# Designing a minibinder for mitochondrial ribosomal protein S6

The target is mitochondrial ribosomal protein S6 from Polytomella.

Target sequence: MPLYELLCLVKPLAKPEVATLMKGVGQRVLSKGGFITEVQSYGEQQLAYDIRRPFERYPSAHIFKMEFAAPTDSVAPLINDFKINEKFLRWVILKRPTYKRTIEELMEEVKAQENEEAKATQSA

Starting minibinder sequence: NEFEGLSEEEARRKLRRLGRLFITLIKKAPPEKREEYANMFKEIIREAKERSALRKLASELLLDVSAVAIQ

Predicted structure:
């Protein structure tokens, strides 16, 4: 499963409401068969430039980060969740670079492929 | 590693117990200490995730502890 780093900027809501939003994001990741490797809250932060919405300006936002592993096809639904929820002001999702494999890890993968091929032949 | 040598069920019970402990610690802690306790729990979660059987439970508890630490 690919690794992702997500940064979310949400409206400067009360802390319990921010916690609920953060749990909702994590629960969505889990519902798609992913798992979470890191959660970090940065609290309410002043922004260099206001985030603008119709009839509102946000000079600050609650910011949190979540690092997770999830199937690639789970990312688009997560982005759609952000788009439809007005409490999310901005988000950035970065796919982590390809994990460098050692020669030992590569040989383990070859052994696993050979075992699966042998197993498939025997069960035929 | 805190979970080495434990069966899956023993490891799950230990992880749940640790999760409840840290939630209690954070709820009673002054706000400036909550991040410290959350970081301590993150180390426990790193150990738990080395076992594939614990990854889902570890993720759920990390969310719960982190959510309490925000409040």
């Amino acid at each position: 499963m690919p690794l992702y780093e997500l940064l979310c900027l949400v409206k400067p809501l009360a802390k319990p409401e921010v916690a609920t939003l953060m749990k909702g994001v994590g629960q969505r990741v889990l519902s798609k068969g992913g798992f979470i490797t890191e959660v970090q809250s940065y609290g309410e932060q002043q922004l260099a430039y206001d985030i603008r919405r119709p009839f509102e300006r946000y000079p600050s936002a609650h910011i949190f980060k979540m690092e997770f592993a999830a199937p690639t096809d789970s990312v688009a639904p997560l982005i759609n969740d952000f788009k439809i929820n007005e409490k999310f002001l901005r988000w950035v999702i970065l796919k982590r670079p390809t994990y460098k494999r050692t020669i030992e890890e590569l040989m383990e993968e070859v052994k696993a492929q050979e075992n699966e091929e042998a197993k498939a032949t025997q069960s035929a | 590693n805190e979970f080495e040598g434990l069966s899956e069920e023993e490891a799950r019970r230990k992880l749940r117990r640790l999760g409840r402990l840290f939630i209690t610690l954070i709820k009673k802690a002054p706000p400036e200490k909550r991040e410290e306790y959350a970081n301590m729990f993150k180390e426990i979660i790193r150990e738990a995730k080395e076992r594939s059987a614990l990854r889902k439970l570890a993720s759920e508890l990390l969310l719960d502890v982190s959510a309490v630490a925000i409040q």

All structures and binding effects described here come from computation, not from measurement.

## The binder's second and third helices

Step 1. What does L63D, in helix 3, do to the starting design?

Prediction: Binding is greatly reduced, and the complex can no longer be modelled reliably. The binder's Leu63 rests against the target's Gly26 and Ile36. Glycine leaves room on a helix surface that a neighboring nonpolar side chain can fill, so aspartate probably both removes that fit and buries an unpartnered charge.

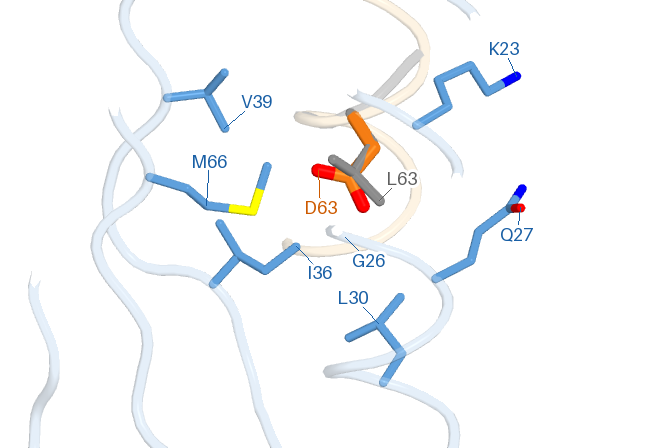
L63D overlaid on the earlier pose near target Gly26 and Ile36, with the old side chain gray, the new one orange and target residues blue. The close-ups each come from a single predicted structure, whose polar contacts are dashed; the text goes by what most predictions agree on, which may be fewer bonds.

Step 2. How does K49F + D64P, in helices 2 and 3, compare with the start?

Prediction: It ranks far lower, with no dependable binding geometry. Originally, the binder's Lys49 hydrogen-bonds to the backbone of target Ile36, and its Asp64 forms a salt bridge with target Lys23. Neither new side chain can do the same, and proline tends to disrupt helices, but their effects cannot be separated.

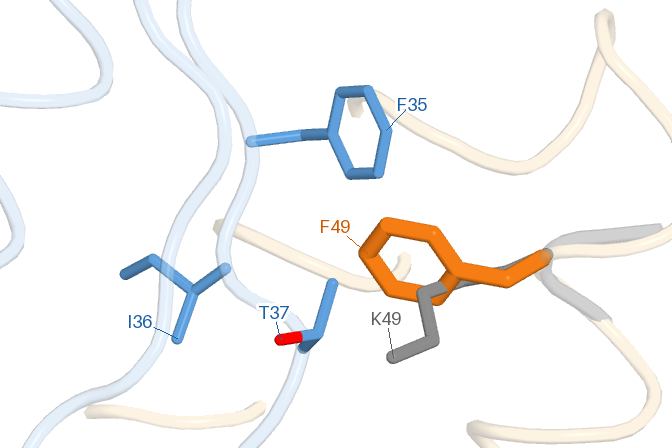
K49F superimposed on the earlier pose, with target Phe35, Ile36 and Thr37.

Step 3. What follows from E35I + K42F + S59N + L62F, in the same helices?

Prediction: Affinity is expected to be much lower, and the binder's placement is uncertain. In the start, its Lys42 bonds with target Glu38, Val39 and Gln40, Ser59 fits against target Leu30 and Ile36, and Leu62 lies on target Glu38 and Val39. Binder Glu35 has no stable partner. Larger side chains may crowd this surface, though no single substitution can be blamed.

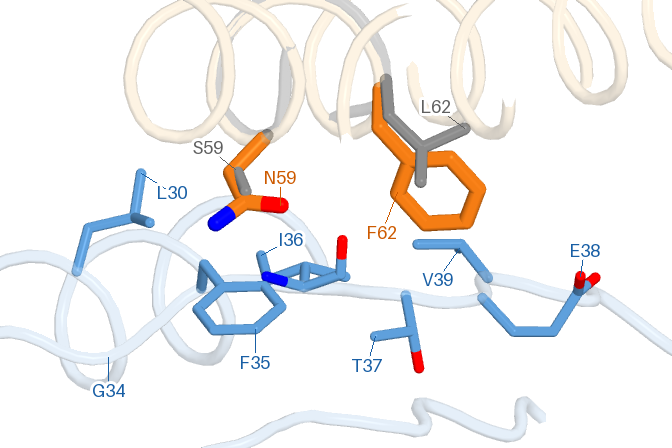
L62F and S59N placed on the earlier pose, near target Leu30, Ile36, Glu38 and Val39.

Step 4. Where does K42E + S59P + D64K + I70L rank?

Prediction: Far below the start, again without a trustworthy complex. The charge reversals would confront target Glu38 and Lys23 with like charges. Proline also replaces a serine that hydrogen-bonds to the backbone of target Ile36, and leucine reshapes the contact around target Met22. Any of these could contribute.

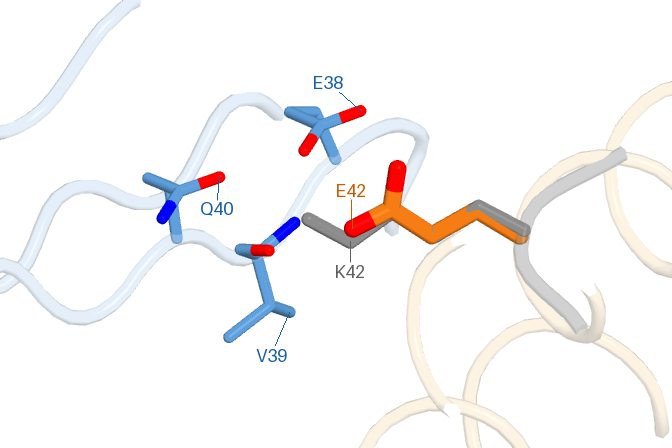
K42E overlaid on the earlier pose, beside target Glu38, Val39 and Gln40.

Step 5. What is the effect of K49Q alone, in helix 2?

Prediction: Binding is improved in the model, and this becomes the best design so far. The binder's Gln49 retains the hydrogen bond to the backbone of target Ile36 and adds contact with target Phe35, while binder Leu62 now reaches Ile36 too. A neutral donor may settle beside these nonpolar residues more easily than charged lysine.

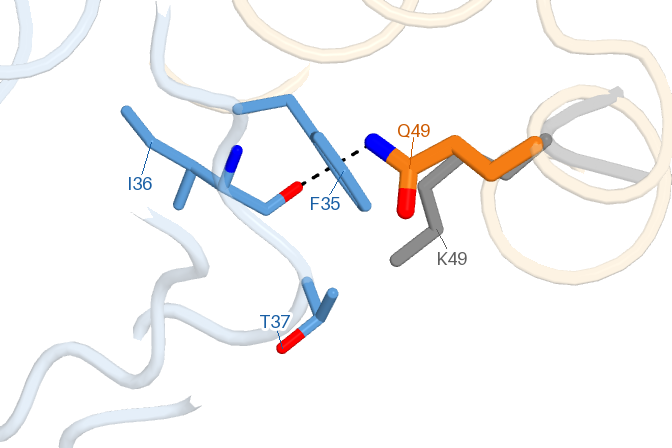
K49Q with target Phe35, Ile36 and Thr37.

Step 6. What happens when R34K + S66V is added, in helices 2 and 3?

Prediction: The design ranks higher, and both substitutions join K49Q in the best design so far. Where the binder's Ser66 meets only target Val39, valine also reaches Met22, plausibly filling a nonpolar space between the target's strand and helix. Binder position 34 has no lasting contact before or after, so valine is the likelier cause, although it is not tested alone.

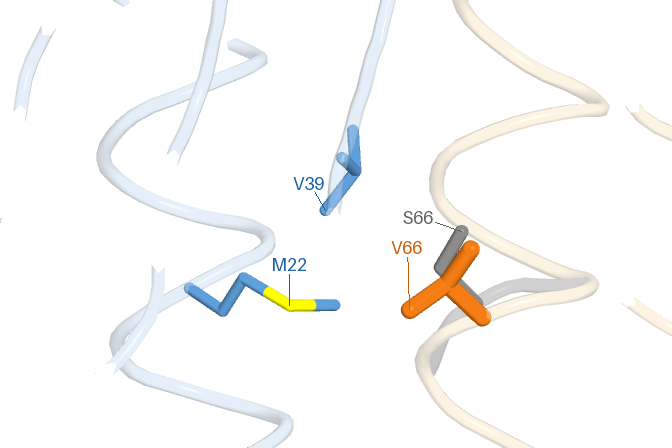
S66V with target Met22 and Val39.

## From the binder's first helix to its C-terminal end

Step 7. How does G19A + L25I, both in helix 1, fare?

Prediction: Computed binding is essentially unchanged, and neither substitution is kept. These binder positions make no persistent contact with the target in either form. Binder Gln49 loses its contact with target Phe35, with no evident cost.

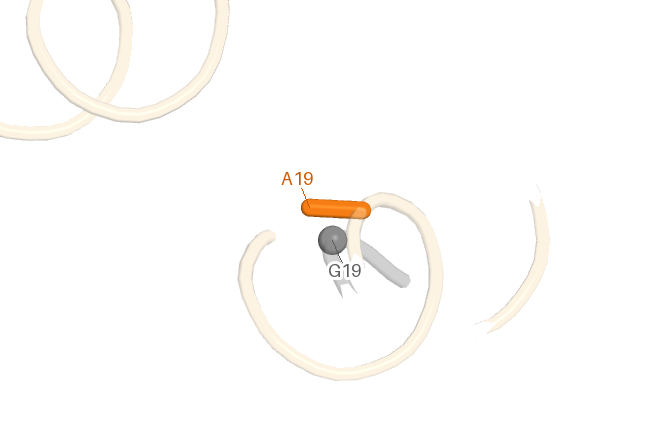
G19A, with no target residue close enough to draw.

Step 8. What does E35R + R55W + D64N + I70V, across helices 2 and 3, do?

Prediction: It ranks worse than the best design so far. The binder's Ile70 contacts target Val18, Ala19, Met22 and Ser41, but the shorter valine keeps only Met22. Binder Asn64 merely grazes target Lys23, giving up the salt bridge. Trp55 stays against target Phe35 as arginine did, while Gln49 loses that contact and Arg35 loses glutamate's faint touch on target Gln40. Thinner packing and the missing charge pair are plausible causes.

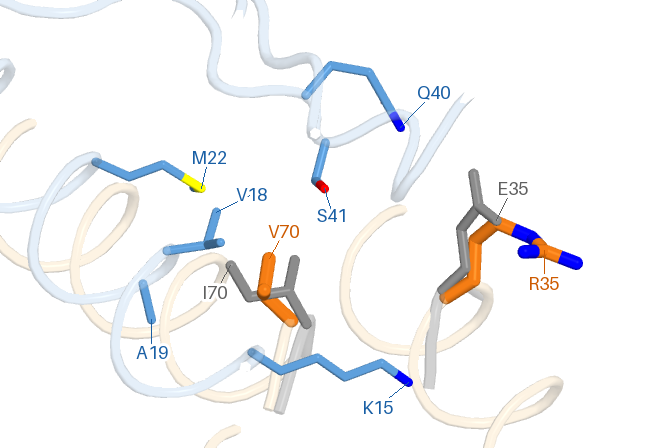
I70V and E35R, with target Val18, Ala19, Met22, Gln40 and Ser41.

Step 9. What about Q71R, at the binder's last residue?

Prediction: Modelled affinity is lower. Gln71 lies against target Pro16 and Ala19, whereas arginine keeps only Pro16. Binder Ile70 picks up target Lys15, apparently without compensating. A long, positive side chain may fit poorly on this lysine-bearing target helix.

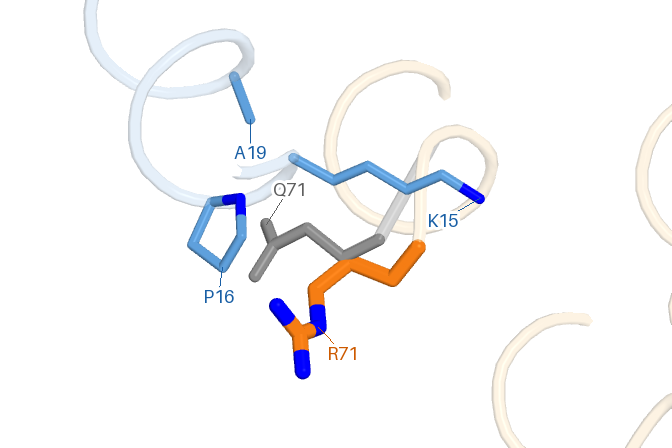
Q71R with target Lys15, Pro16 and Ala19.

Step 10. How does L62I + L63E, in the middle of helix 3, rank?

Prediction: Far worse, with no reliable placement on the target. The binder's Leu62 covers target Ile36, Glu38 and Val39, and its Leu63 covers target Lys23, Gly26 and Ile36. The result echoes L63D and suggests that an acid is unwelcome at position 63, though isoleucine may share responsibility.

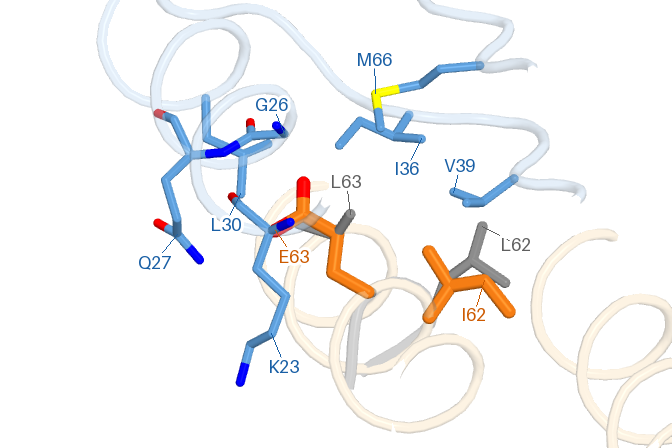
L63E and L62I superimposed on the earlier pose, near target Lys23, Gly26, Ile36 and Val39.

Step 11. What does G19A do by itself in helix 1?

Prediction: The ranking stays about level, so the binder's Gly19 remains. Alanine generally favors a helix more than glycine does, but neither engages the target here, and no benefit appears.

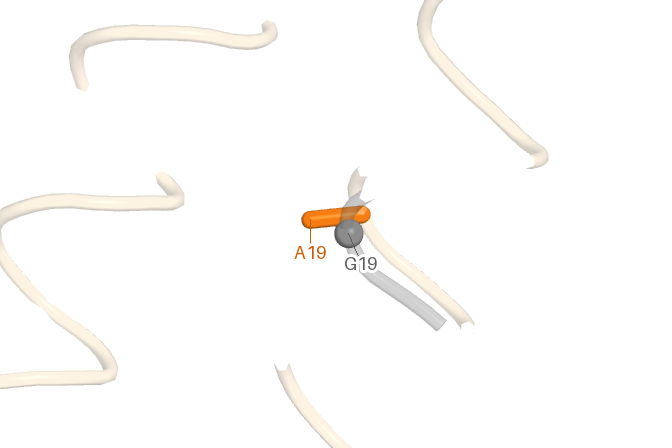
G19A in close-up, with no target residue within drawing range.

Step 12. What is the outcome of I70R, at the end of helix 3?

Prediction: Expected binding is sharply reduced. Binder Arg70 makes a backbone hydrogen bond with target Lys15 and still meets Ser41, but abandons Val18, Ala19 and Met22. Binder Ala67 and Gln71 also lose their hold on the target helix, although Glu60 gains contact with target Leu30. The nonpolar patch seems to anchor this whole end of the binder, and a charged side chain serves it poorly.

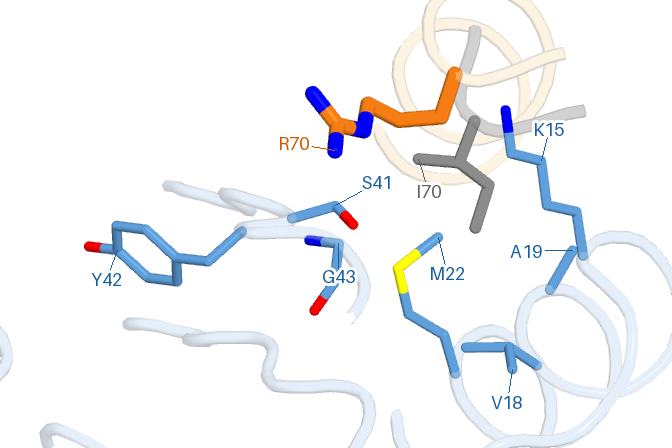
I70R with target Lys15, Val18, Ala19, Met22 and Ser41.

## The interface rim and the target's strand

Step 13. Does E35M, in helix 2, alter the ranking?

Prediction: It ranks about the same and is not kept. The binder's Glu35 only brushes target Gln40, and methionine only brushes target Ser41. Trading one marginal contact for another apparently matters little.

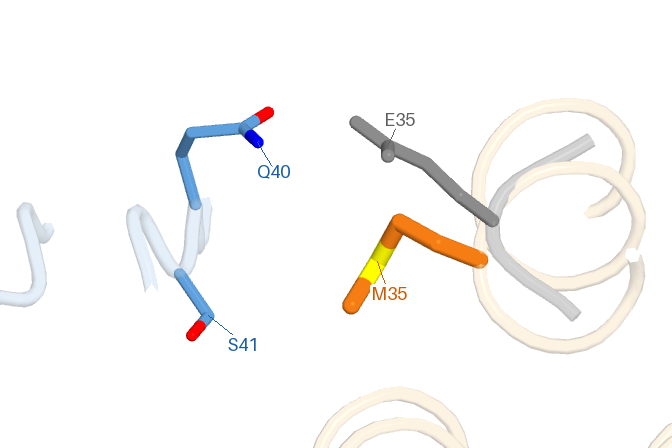
E35M with target Gln40 and Ser41.

Step 14. What comes of L18I, in helix 1?

Prediction: Computed affinity is about the same, and the binder keeps Leu18. This swap changes the branching of a nonpolar side chain that has no regular contact with the target in either version.

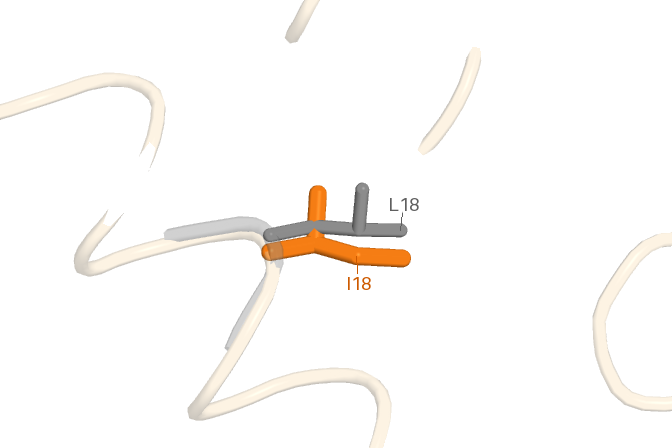
L18I, with no target residue near enough to show.

Step 15. How does Q49A + L62F + A67E + I70L, in helices 2 and 3, compare?

Prediction: It ranks much lower. Binder Ala49 loses both target Phe35 and the hydrogen bond to Ile36. Phe62 trades target Ile36 and Val39 for Thr37, and Leu70 trades target Met22 and Ser41 for Lys15. Binder Glu67 gains a salt bridge with target Lys23 and contact with Ala19, but binder Gln71 disengages and Lys42 stops packing against target Glu38. The new charge pair does not appear to offset such widespread losses.

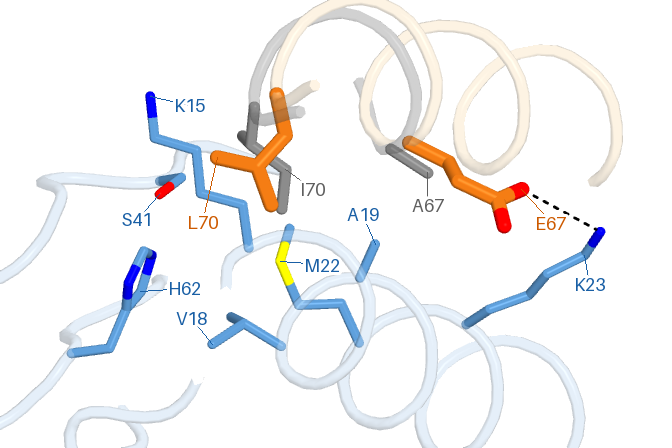
I70L and A67E, with target Lys15, Val18, Ala19, Met22 and Lys23.

Step 16. What does K42Y + A67W, in those same helices, produce?

Prediction: Binding is heavily reduced in the model, which finds no convincing arrangement. The binder's small Ala67 sits directly against target Lys23, where tryptophan may not fit. Tyrosine also removes binder Lys42's salt bridge with target Glu38, so the cause remains ambiguous.

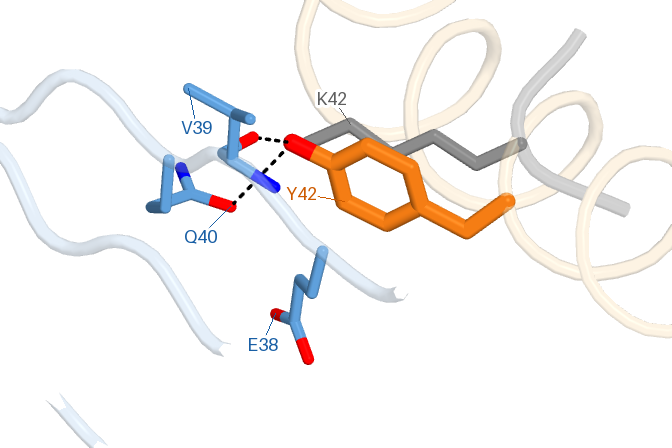
K42Y placed on the earlier pose, with target Glu38, Val39 and Gln40.

Step 17. How does E35Q + Q71R, in helix 2 and at the terminus, fare?

Prediction: It ranks lower. Binder Gln35 skims target Gln40 as glutamate did, while Arg71 makes only glancing contact with target Pro16, Ala19 and Thr20. Binder Ile70 again gains target Lys15. Since Q71R also ranks lower alone, arginine is the probable cause.

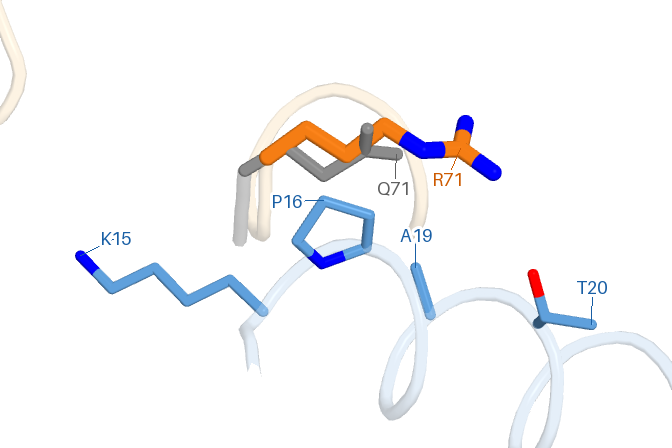
Q71R with target Lys15, Pro16, Ala19 and Thr20.

Step 18. What is the effect of K42Q, in helix 2?

Prediction: Modelled binding is roughly unchanged, and the substitution is not adopted. Binder Gln42 still lies against target Glu38 and hydrogen-bonds to the backbone of Val39, but the salt bridge and the bond to target Gln40 disappear. Binder Ile70 gains target Lys15, and Leu62 loses target Ile36. The salt bridge therefore seems dispensable, perhaps because water competes for such charges.

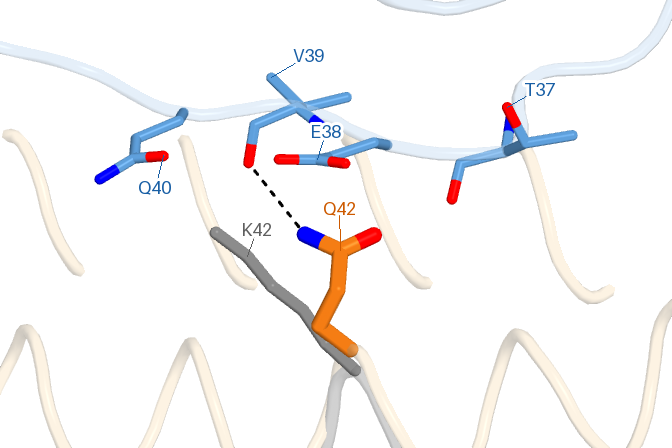
K42Q with target Thr37, Glu38, Val39 and Gln40.

Step 19. Where does E35M + K42L + E47G + Q49Y, all in helix 2, rank?

Prediction: It ranks better, and all four substitutions are kept. Binder Tyr49 preserves the hydrogen bond to the backbone of target Ile36 and lies against both Phe35 and Ile36. Leu42 retains contact with target Glu38 without lysine's polar bonds. Met35 now settles onto target Gln40 and Ser41, and binder Asn39 hydrogen-bonds to Gln40. Gly47, like the glutamate it replaces, has no stable partner, and binder Leu62 loses target Ile36. Broader packing along the strand may explain the gain, but E35M is neutral alone and none of the others is isolated.

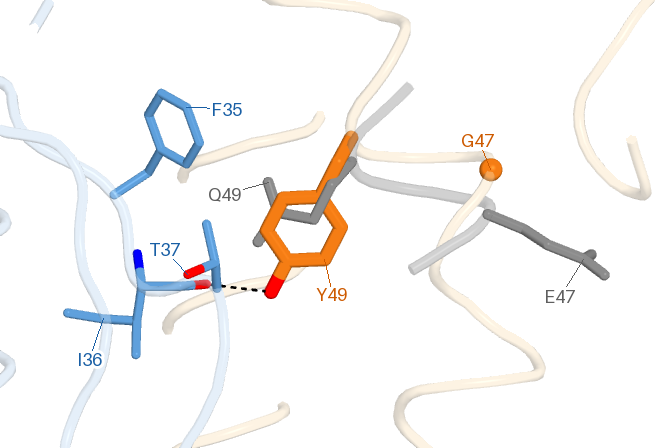
Q49Y and E47G, with target Phe35, Ile36 and Thr37.

## What this target wants from a binder

The best design overall comes from step 19. It carries R34K + E35M + K42L + E47G + K49Y + S66V relative to the start, ranks far higher, and has a confidently predicted interface.

Final sequence: NEFEGLSEEEARRKLRRLGRLFITLIKKAPPEKKMEYANMFLEIIRGAYERSALRKLASELLLDVVAVAIQ

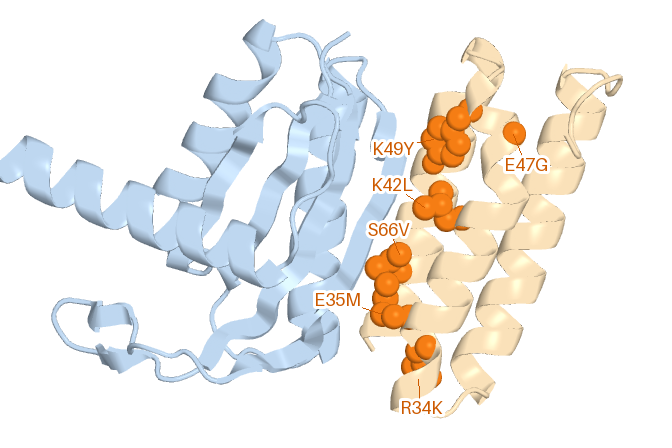
The whole final complex, with the target pale blue, the binder pale orange and side chains that differ from the start as orange spheres.

The predictions favor a nonpolar face on binder helix 3, spanning the target's helix and strand. Leu63 covers target Gly26 and Ile36, Leu62 and Val66 meet target Val39, and Val66 and Ile70 meet target Met22. Positions 63 and 70 have the clearest evidence, since a charged substitution at either is enough to lower the ranking greatly. The best design also retains small Ser59 and Ala67, Asp64 opposite target Lys23, and Arg55 on target Phe35, though these are only varied in combinations.

On binder helix 2, the predictions favor a side chain at position 49 that hydrogen-bonds to the backbone of target Ile36 while contacting Phe35, as glutamine and tyrosine do. Position 42 need not be charged, and Leu42 and Met35 cover the strand in the best design.

They argue against acids at binder position 63 and arginine at 70 or 71. Helix prolines, charge reversals and aromatic residues at 42, 62 or 67 also appear only in much lower-ranking combinations, where individual blame is uncertain. The conservative substitutions tried in helix 1 leave predicted binding unchanged.